Interviewer: The target is a ferritin-like domain-containing protein from Bacillota: MTTLDQIIRLLNLDLSWEYAAMIQYIQHASMLTGPEYTAIIQEELQHAQAEHEHAVMLATKIQYLGGVPTVSVAEIKTSLDNAEMLRQDLQAEIDALTRYRQRIEQLEAMHLYDVALMIRQIALVEQEHIINLEKALGIRKVR

The starting design is a 79-residue minibinder: MKKLNKAEAIALAQKAFAKVSNGESGGASDFVYVLDQAKASGEYSYETIVEIIDLFFDFLEGDDEEQEEFAKRILRLLA

Where do they meet?

Designer: Mainly along a helical stretch of the target. The binder's second helix and preceding loop meet target Leu117, Gln121, Val125 and Glu128. Its third helix covers target Arg120, Ala123, Leu124 and Gln127, reaching Glu108 and Tyr113 at one end. All structures and effects on binding here are computed predictions, not measurements.

Interviewer: What happens with V50N+G62Y in the binder?

Designer: Val50, in the third helix, rests against target Arg120, while loop residue Gly62 grazes target Arg143. Predicted binding is reduced, so the start remains the baseline. Asn50 adds a hydrogen bond to Arg120, and Tyr62 makes little contact. An extra hydrogen bond evidently guarantees nothing, though either substitution could be responsible.

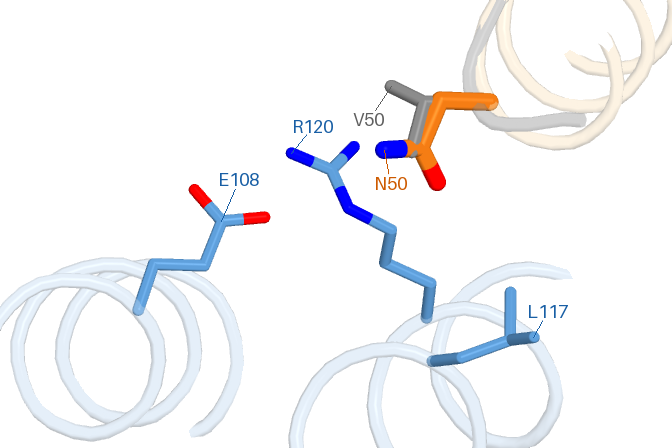
V50N is shown with the old side chain gray, the new one orange, and target Glu108, Leu117 and Arg120 blue. These views use one predicted model apiece and draw its polar contacts as dashes; the text goes by what most predictions agree on, which may be fewer bonds.

Interviewer: And I53V, a turn further along?

Designer: Binder Ile53 lies against target Arg120 and Leu124. Predicted binding is essentially unchanged, and the baseline stays. Valine, one carbon smaller, keeps only the Leu124 contact, suggesting that touching Arg120 from here matters little.

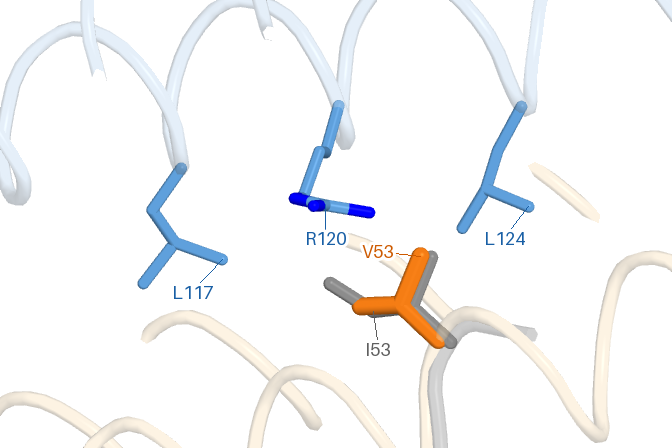
I53V is shown with target Leu117, Arg120 and Leu124.

Interviewer: What does L60R do?

Designer: Leu60, late in the binder's third helix, leans on target Gln127. This candidate is predicted to bind far more weakly and is dropped. Arginine reaches target Gln127, Glu128 and Ile131 but forms no salt bridge, and binder Ser25 loses its hydrogen bond to target Glu43. Confining a long, charged side chain without a partner may be costly.

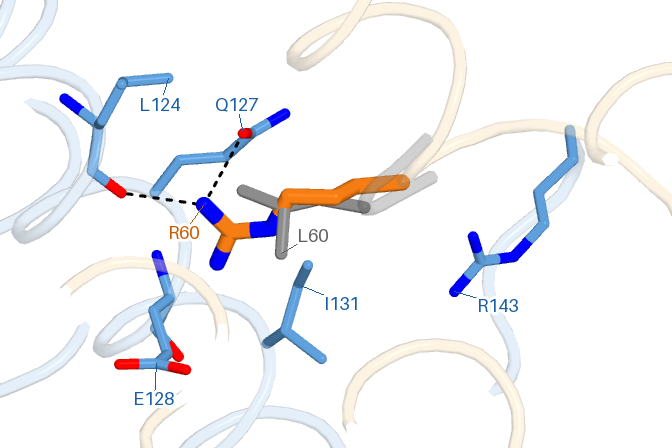
L60R is shown with target Leu124, Gln127, Glu128 and Ile131.

Interviewer: How about G27N+I53Y?

Designer: The backbone of binder Gly27 hydrogen-bonds to target Glu128, and Ile53 touches target Arg120 and Leu124. The predicted effect is strongly negative, so neither is kept. Asn27 still bonds to Glu128, while Tyr53 adds contact with target Leu117 and a hydrogen bond to Gln121. Tyrosine may crowd the interface, or losing glycine may strain the start of the second helix; the pair cannot separate these.

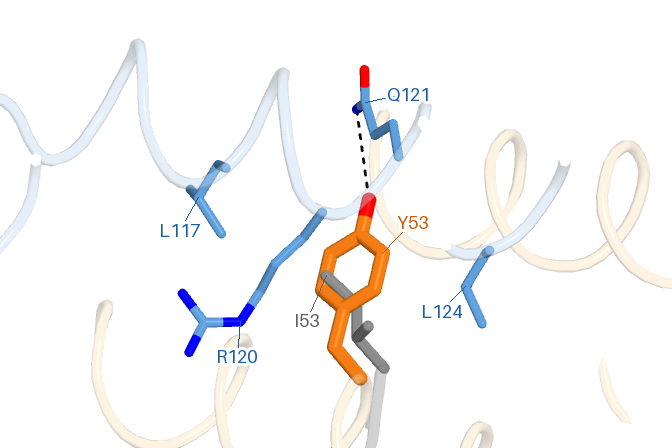
I53Y is shown with target Leu117, Arg120, Gln121 and Leu124.

Interviewer: What about F31Y?

Designer: Phe31, in the binder's second helix, only brushes target Leu124. The substitution is predicted to be harmful, so phenylalanine stays. Tyrosine makes fuller contact with Leu124, which does not explain the loss; perhaps its hydroxyl is poorly suited to nonpolar surroundings.

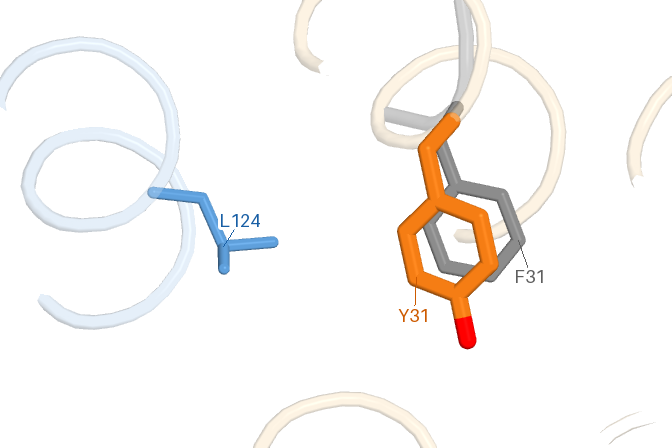
F31Y is shown with target Leu124.

Interviewer: And next door, V32A?

Designer: Binder Val32 sits against target Gln121. Predicted binding is greatly reduced, and valine is retained. Ala32 makes a backbone hydrogen bond to Gln121 but loses the packing, and binder Ser25 releases target Glu43. Valine's branched side chain probably fills space that a methyl group cannot.

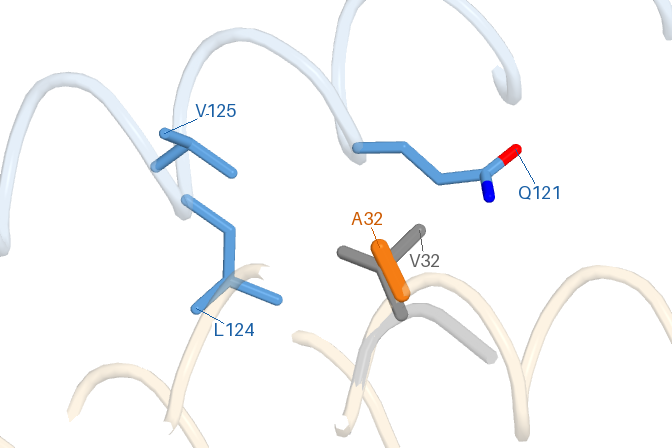
V32A is shown with target Gln121, Leu124 and Val125.

Interviewer: What does L60Q do?

Designer: It replaces the leucine resting on target Gln127. This candidate is predicted to bind more tightly and becomes the baseline. Gln60 keeps that contact and hydrogen-bonds to both Gln127 and the backbone of target Leu124. Binder Lys39 and Phe57 also gain hydrogen bonds, while Glu61 loses one. A neutral amide likely satisfies polar groups that leucine cannot, without arginine's length and charge.

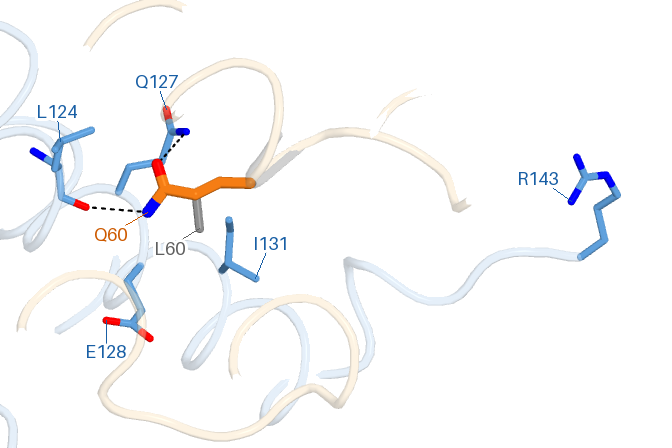
L60Q is shown with target Leu124, Gln127, Glu128 and Ile131.

Interviewer: How does A40S compare with that baseline?

Designer: Ala40, in the binder's second helix, has no consistent target contact. The substitution is predicted to be harmless but is not adopted. Serine finds no steady partner either, which probably explains the indifference.

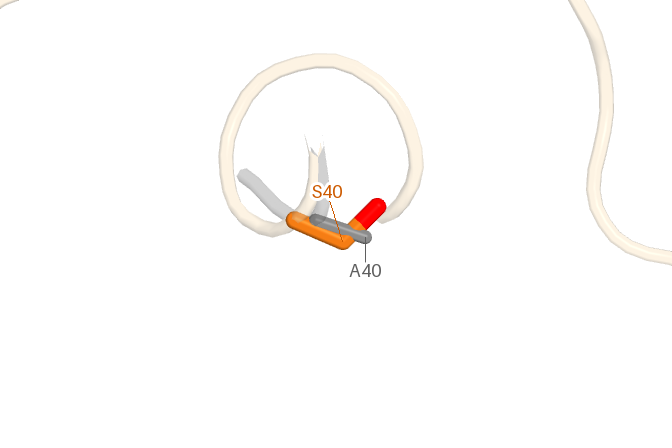
A40S is shown with no target residue close enough to draw.

Interviewer: And K39Y beside it?

Designer: Binder Lys39 touches target Leu117 and hydrogen-bonds to target Gln121. Predicted binding is about the same, so lysine stays. Tyrosine still covers Leu117 and bonds to target Asp114 instead, apparently an even trade.

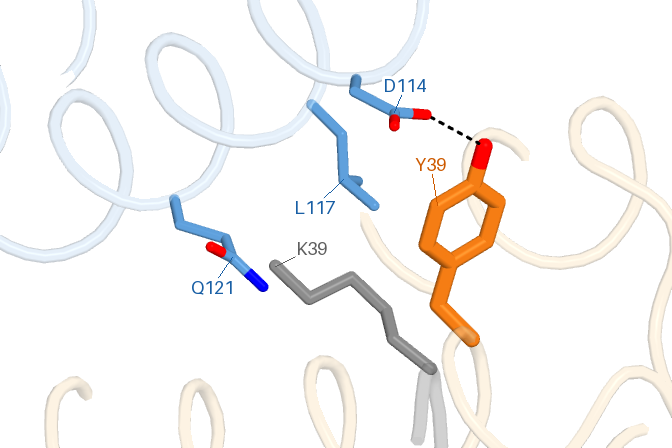
K39Y is shown with target Asp114, Leu117 and Gln121.

Interviewer: What happens with I53A+R76E?

Designer: Ile53 contacts target Arg120 and Leu124; Arg76, in the binder's fourth helix, has no steady target partner. Predicted binding is improved, and both join the baseline. Ala53 only skims those residues, and Glu76 stays unengaged. Elsewhere, binder Ala28 reaches target Leu124, Ser25 bonds to target Asn132, and Lys39 forms a salt bridge with target Asp114, although other contacts go, including Glu61's bridge to target Arg140. A smaller side chain may let the helices settle, but the charge reversal could also contribute.

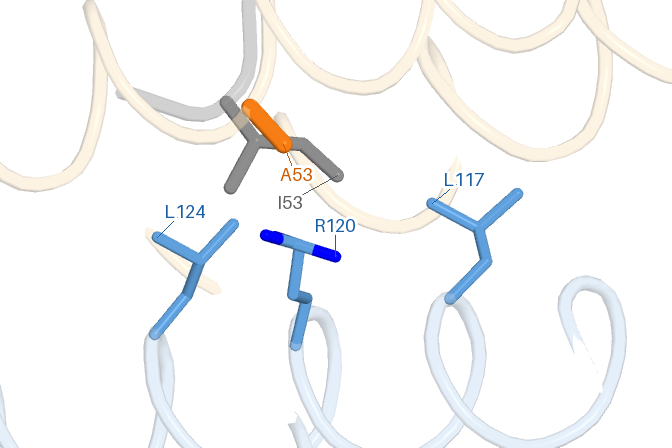
I53A is shown with target Leu117, Arg120 and Leu124.

Interviewer: What about Y46P?

Designer: Tyr46, early in the binder's third helix, hydrogen-bonds to target Glu108 and touches target Tyr113. The predicted effect is neutral, and the baseline stands. Proline holds neither contact, so they appear dispensable. It is often tolerated near the start of a helix, which may help here.

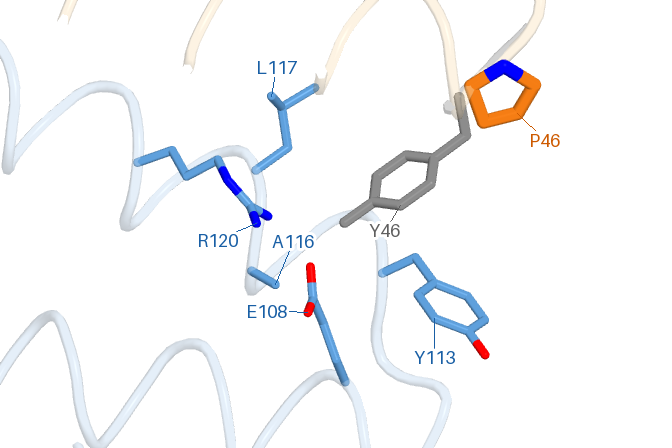
Y46P is shown with target Glu108, Tyr113 and Leu117.

Interviewer: And V32L+Y46I?

Designer: Binder Val32 now meets target Gln121 through both packing and a backbone hydrogen bond, while Tyr46 engages target Glu108 and Tyr113. The candidate is predicted to bind more weakly and is set aside. Leu32 still touches Gln121 and Ile46 still touches Tyr113, but both hydrogen bonds disappear. Either replacement could be the poorer fit.

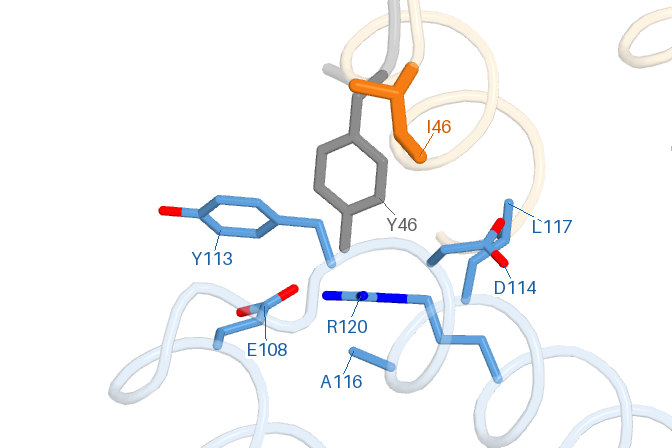
Y46I is shown with target Glu108, Tyr113 and Leu117.

Interviewer: What does A18E do?

Designer: Ala18, in the binder's first helix, makes no lasting target contact. Predicted binding is effectively unchanged, so alanine remains. Glutamate makes none either, and its charge is probably too remote to matter.

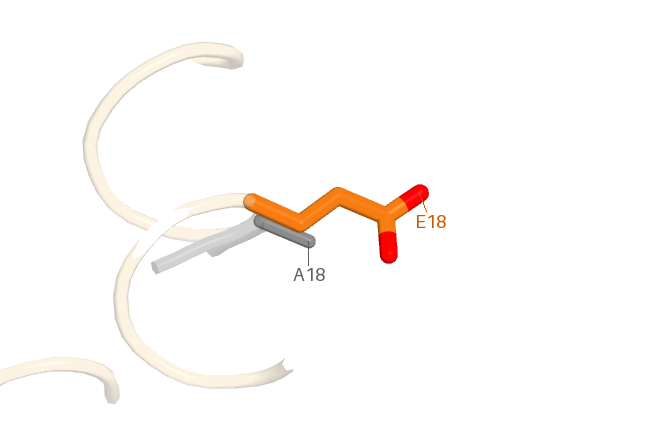
A18E is shown with no target residue near enough to draw.

Interviewer: How about Q60L+E61D?

Designer: Binder Gln60 hydrogen-bonds to target Leu124 and Gln127, and binder Glu61 lies against Gln127. The pair is predicted to be very harmful and is rejected. Leu60 loses both bonds, while Asp61 gains a backbone hydrogen bond with target Lys141 and a salt bridge with target Arg143. Losing the amide probably hurts, as L60Q suggests, though aspartate may add to the cost.

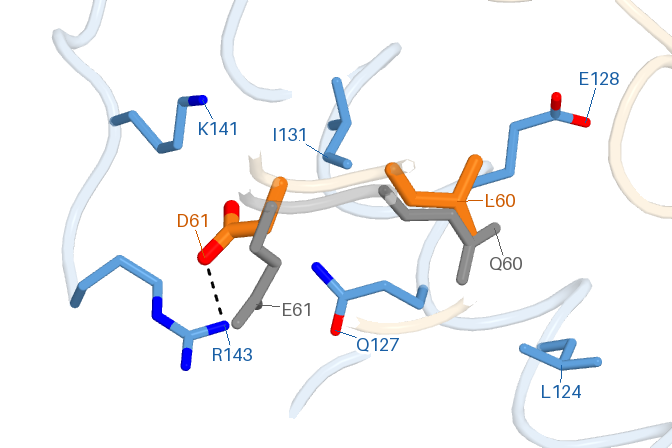
Q60L+E61D is shown with target Leu124, Gln127, Lys141 and Arg143.

Interviewer: And Y46L alone?

Designer: This replaces the tyrosine meeting target Glu108 and Tyr113. The predicted effect is negative, so tyrosine stays. Leucine keeps only Tyr113, and binder Ala28, Val32 and Phe57 each lose a contact. Since proline gives up the Glu108 bond harmlessly, a broader shift in seating is the likelier cause.

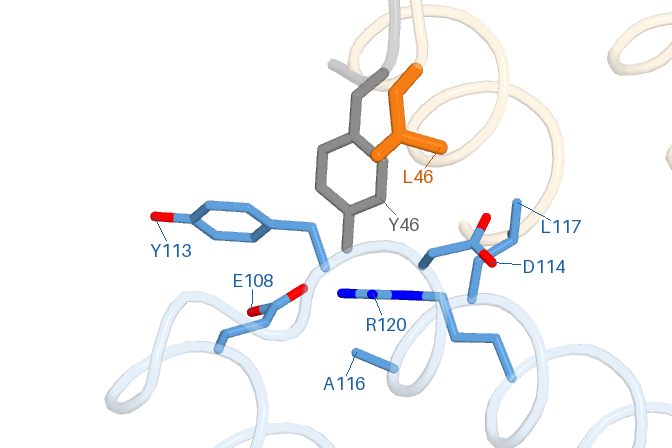
Y46L is shown with target Glu108, Tyr113 and Leu117.

Interviewer: What happens with G26N?

Designer: Gly26, in the binder's loop, hydrogen-bonds through its backbone to target Glu128. Predicted binding is reduced, and glycine is kept. That bond survives, but binder Ser25, Ala28 and Phe57 lose target Asn132, Leu124 and Leu97, respectively. The loop may need glycine's conformational freedom.

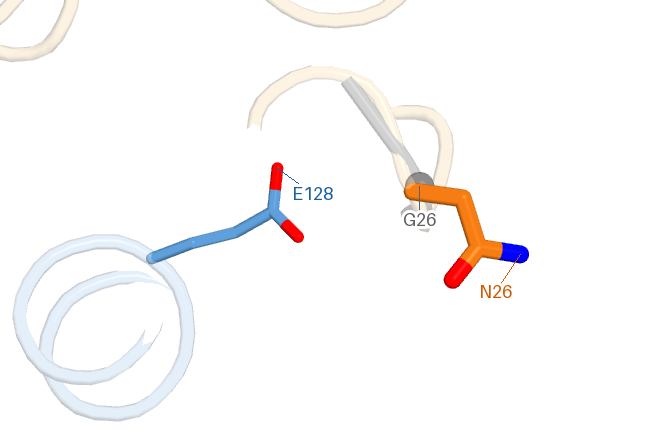
G26N is shown with target Glu128.

Interviewer: What about F57M+Q60L?

Designer: Binder Phe57 spans target Leu97, Ala123, Leu124 and Gln127, and Gln60 supplies its hydrogen bonds nearby. This candidate is predicted to bind more weakly, leaving the baseline intact. Met57 loses Leu97 and a backbone bond to Gln127, while Leu60 lacks the amide's bonds. Leucine alone could account for the decline, so methionine's effect is uncertain.

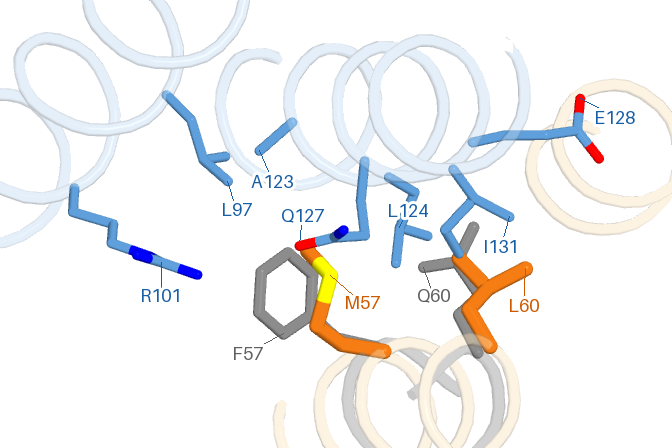
F57M+Q60L is shown with target Leu97, Ala123, Leu124 and Gln127.

Interviewer: And F56W?

Designer: Phe56, in the binder's third helix, presses against target Leu124. The substitution is predicted to be harmful and is not retained. Tryptophan keeps that contact and binder Glu61 gains a bond to target Gln127, but Ala28 loses target Leu124 and Phe57 loses target Leu97. The larger ring may displace its neighbours.

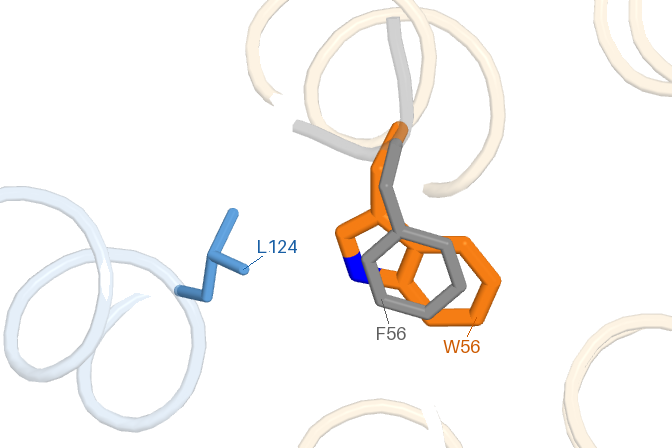
F56W is shown with target Leu124.

Interviewer: What does V50A do?

Designer: Binder Val50 rests on target Arg120. The predicted effect is positive, and alanine enters the baseline. Ala50 still touches Arg120, binder Ala53 now settles against it too, and binder Tyr46 reaches target Leu117, although Ser25 loses target Asn132. Less bulk plausibly lets the third helix sit closer.

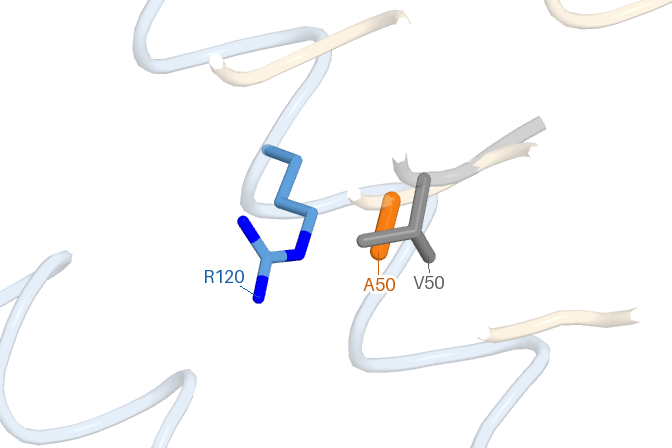
V50A is shown with target Arg120.

Interviewer: Which candidate ranks best overall?

Designer: The one carrying V50A+I53A+L60Q+R76E: MKKLNKAEAIALAQKAFAKVSNGESGGASDFVYVLDQAKASGEYSYETIAEIADLFFDFQEGDDEEQEEFAKRILELLA

It is predicted to bind far more tightly than the start, with a confidently modelled interface.

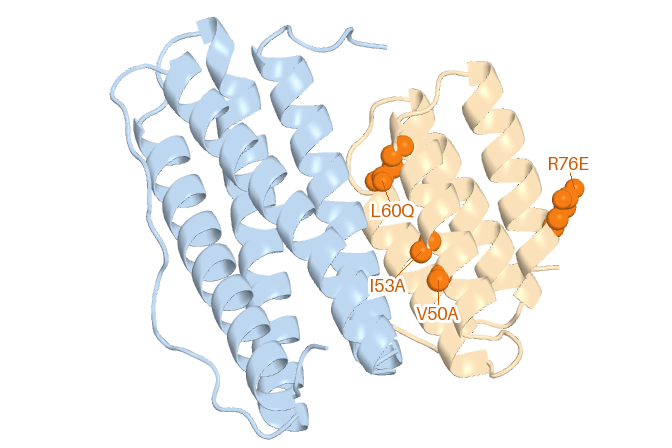
The whole final complex is shown with the target pale blue, the binder pale orange, and side chains differing from the start as orange spheres.

Interviewer: So what does this target want from a binder?

Designer: The predictions favor nonpolar packing around target Leu124, supplied by binder Ala28, Phe56 and Phe57, with a neutral glutamine at 60 bonding to target Gln127 and the Leu124 backbone. They favor valine at 32 against target Gln121, and glycine at 26, whose backbone meets target Glu128. Facing target Arg120, small side chains suit: alanine at 50 and, less certainly, at 53.

Polar contacts surround these, with binder Asp36, Lys39, Asp54 and Glu61 meeting target Gln121, Asp114, Arg120 and Arg140, respectively, though none is shown to be essential. Binder position 46 accepts tyrosine or proline better than leucine.

The predictions disfavor arginine or leucine at 60, alanine at 32, asparagine at 26, tyrosine at 31 and tryptophan at 56. Tyrosine at 53 is suspect but appears only in a pair. Here, a side chain's fit seems to matter more than how many target residues it reaches.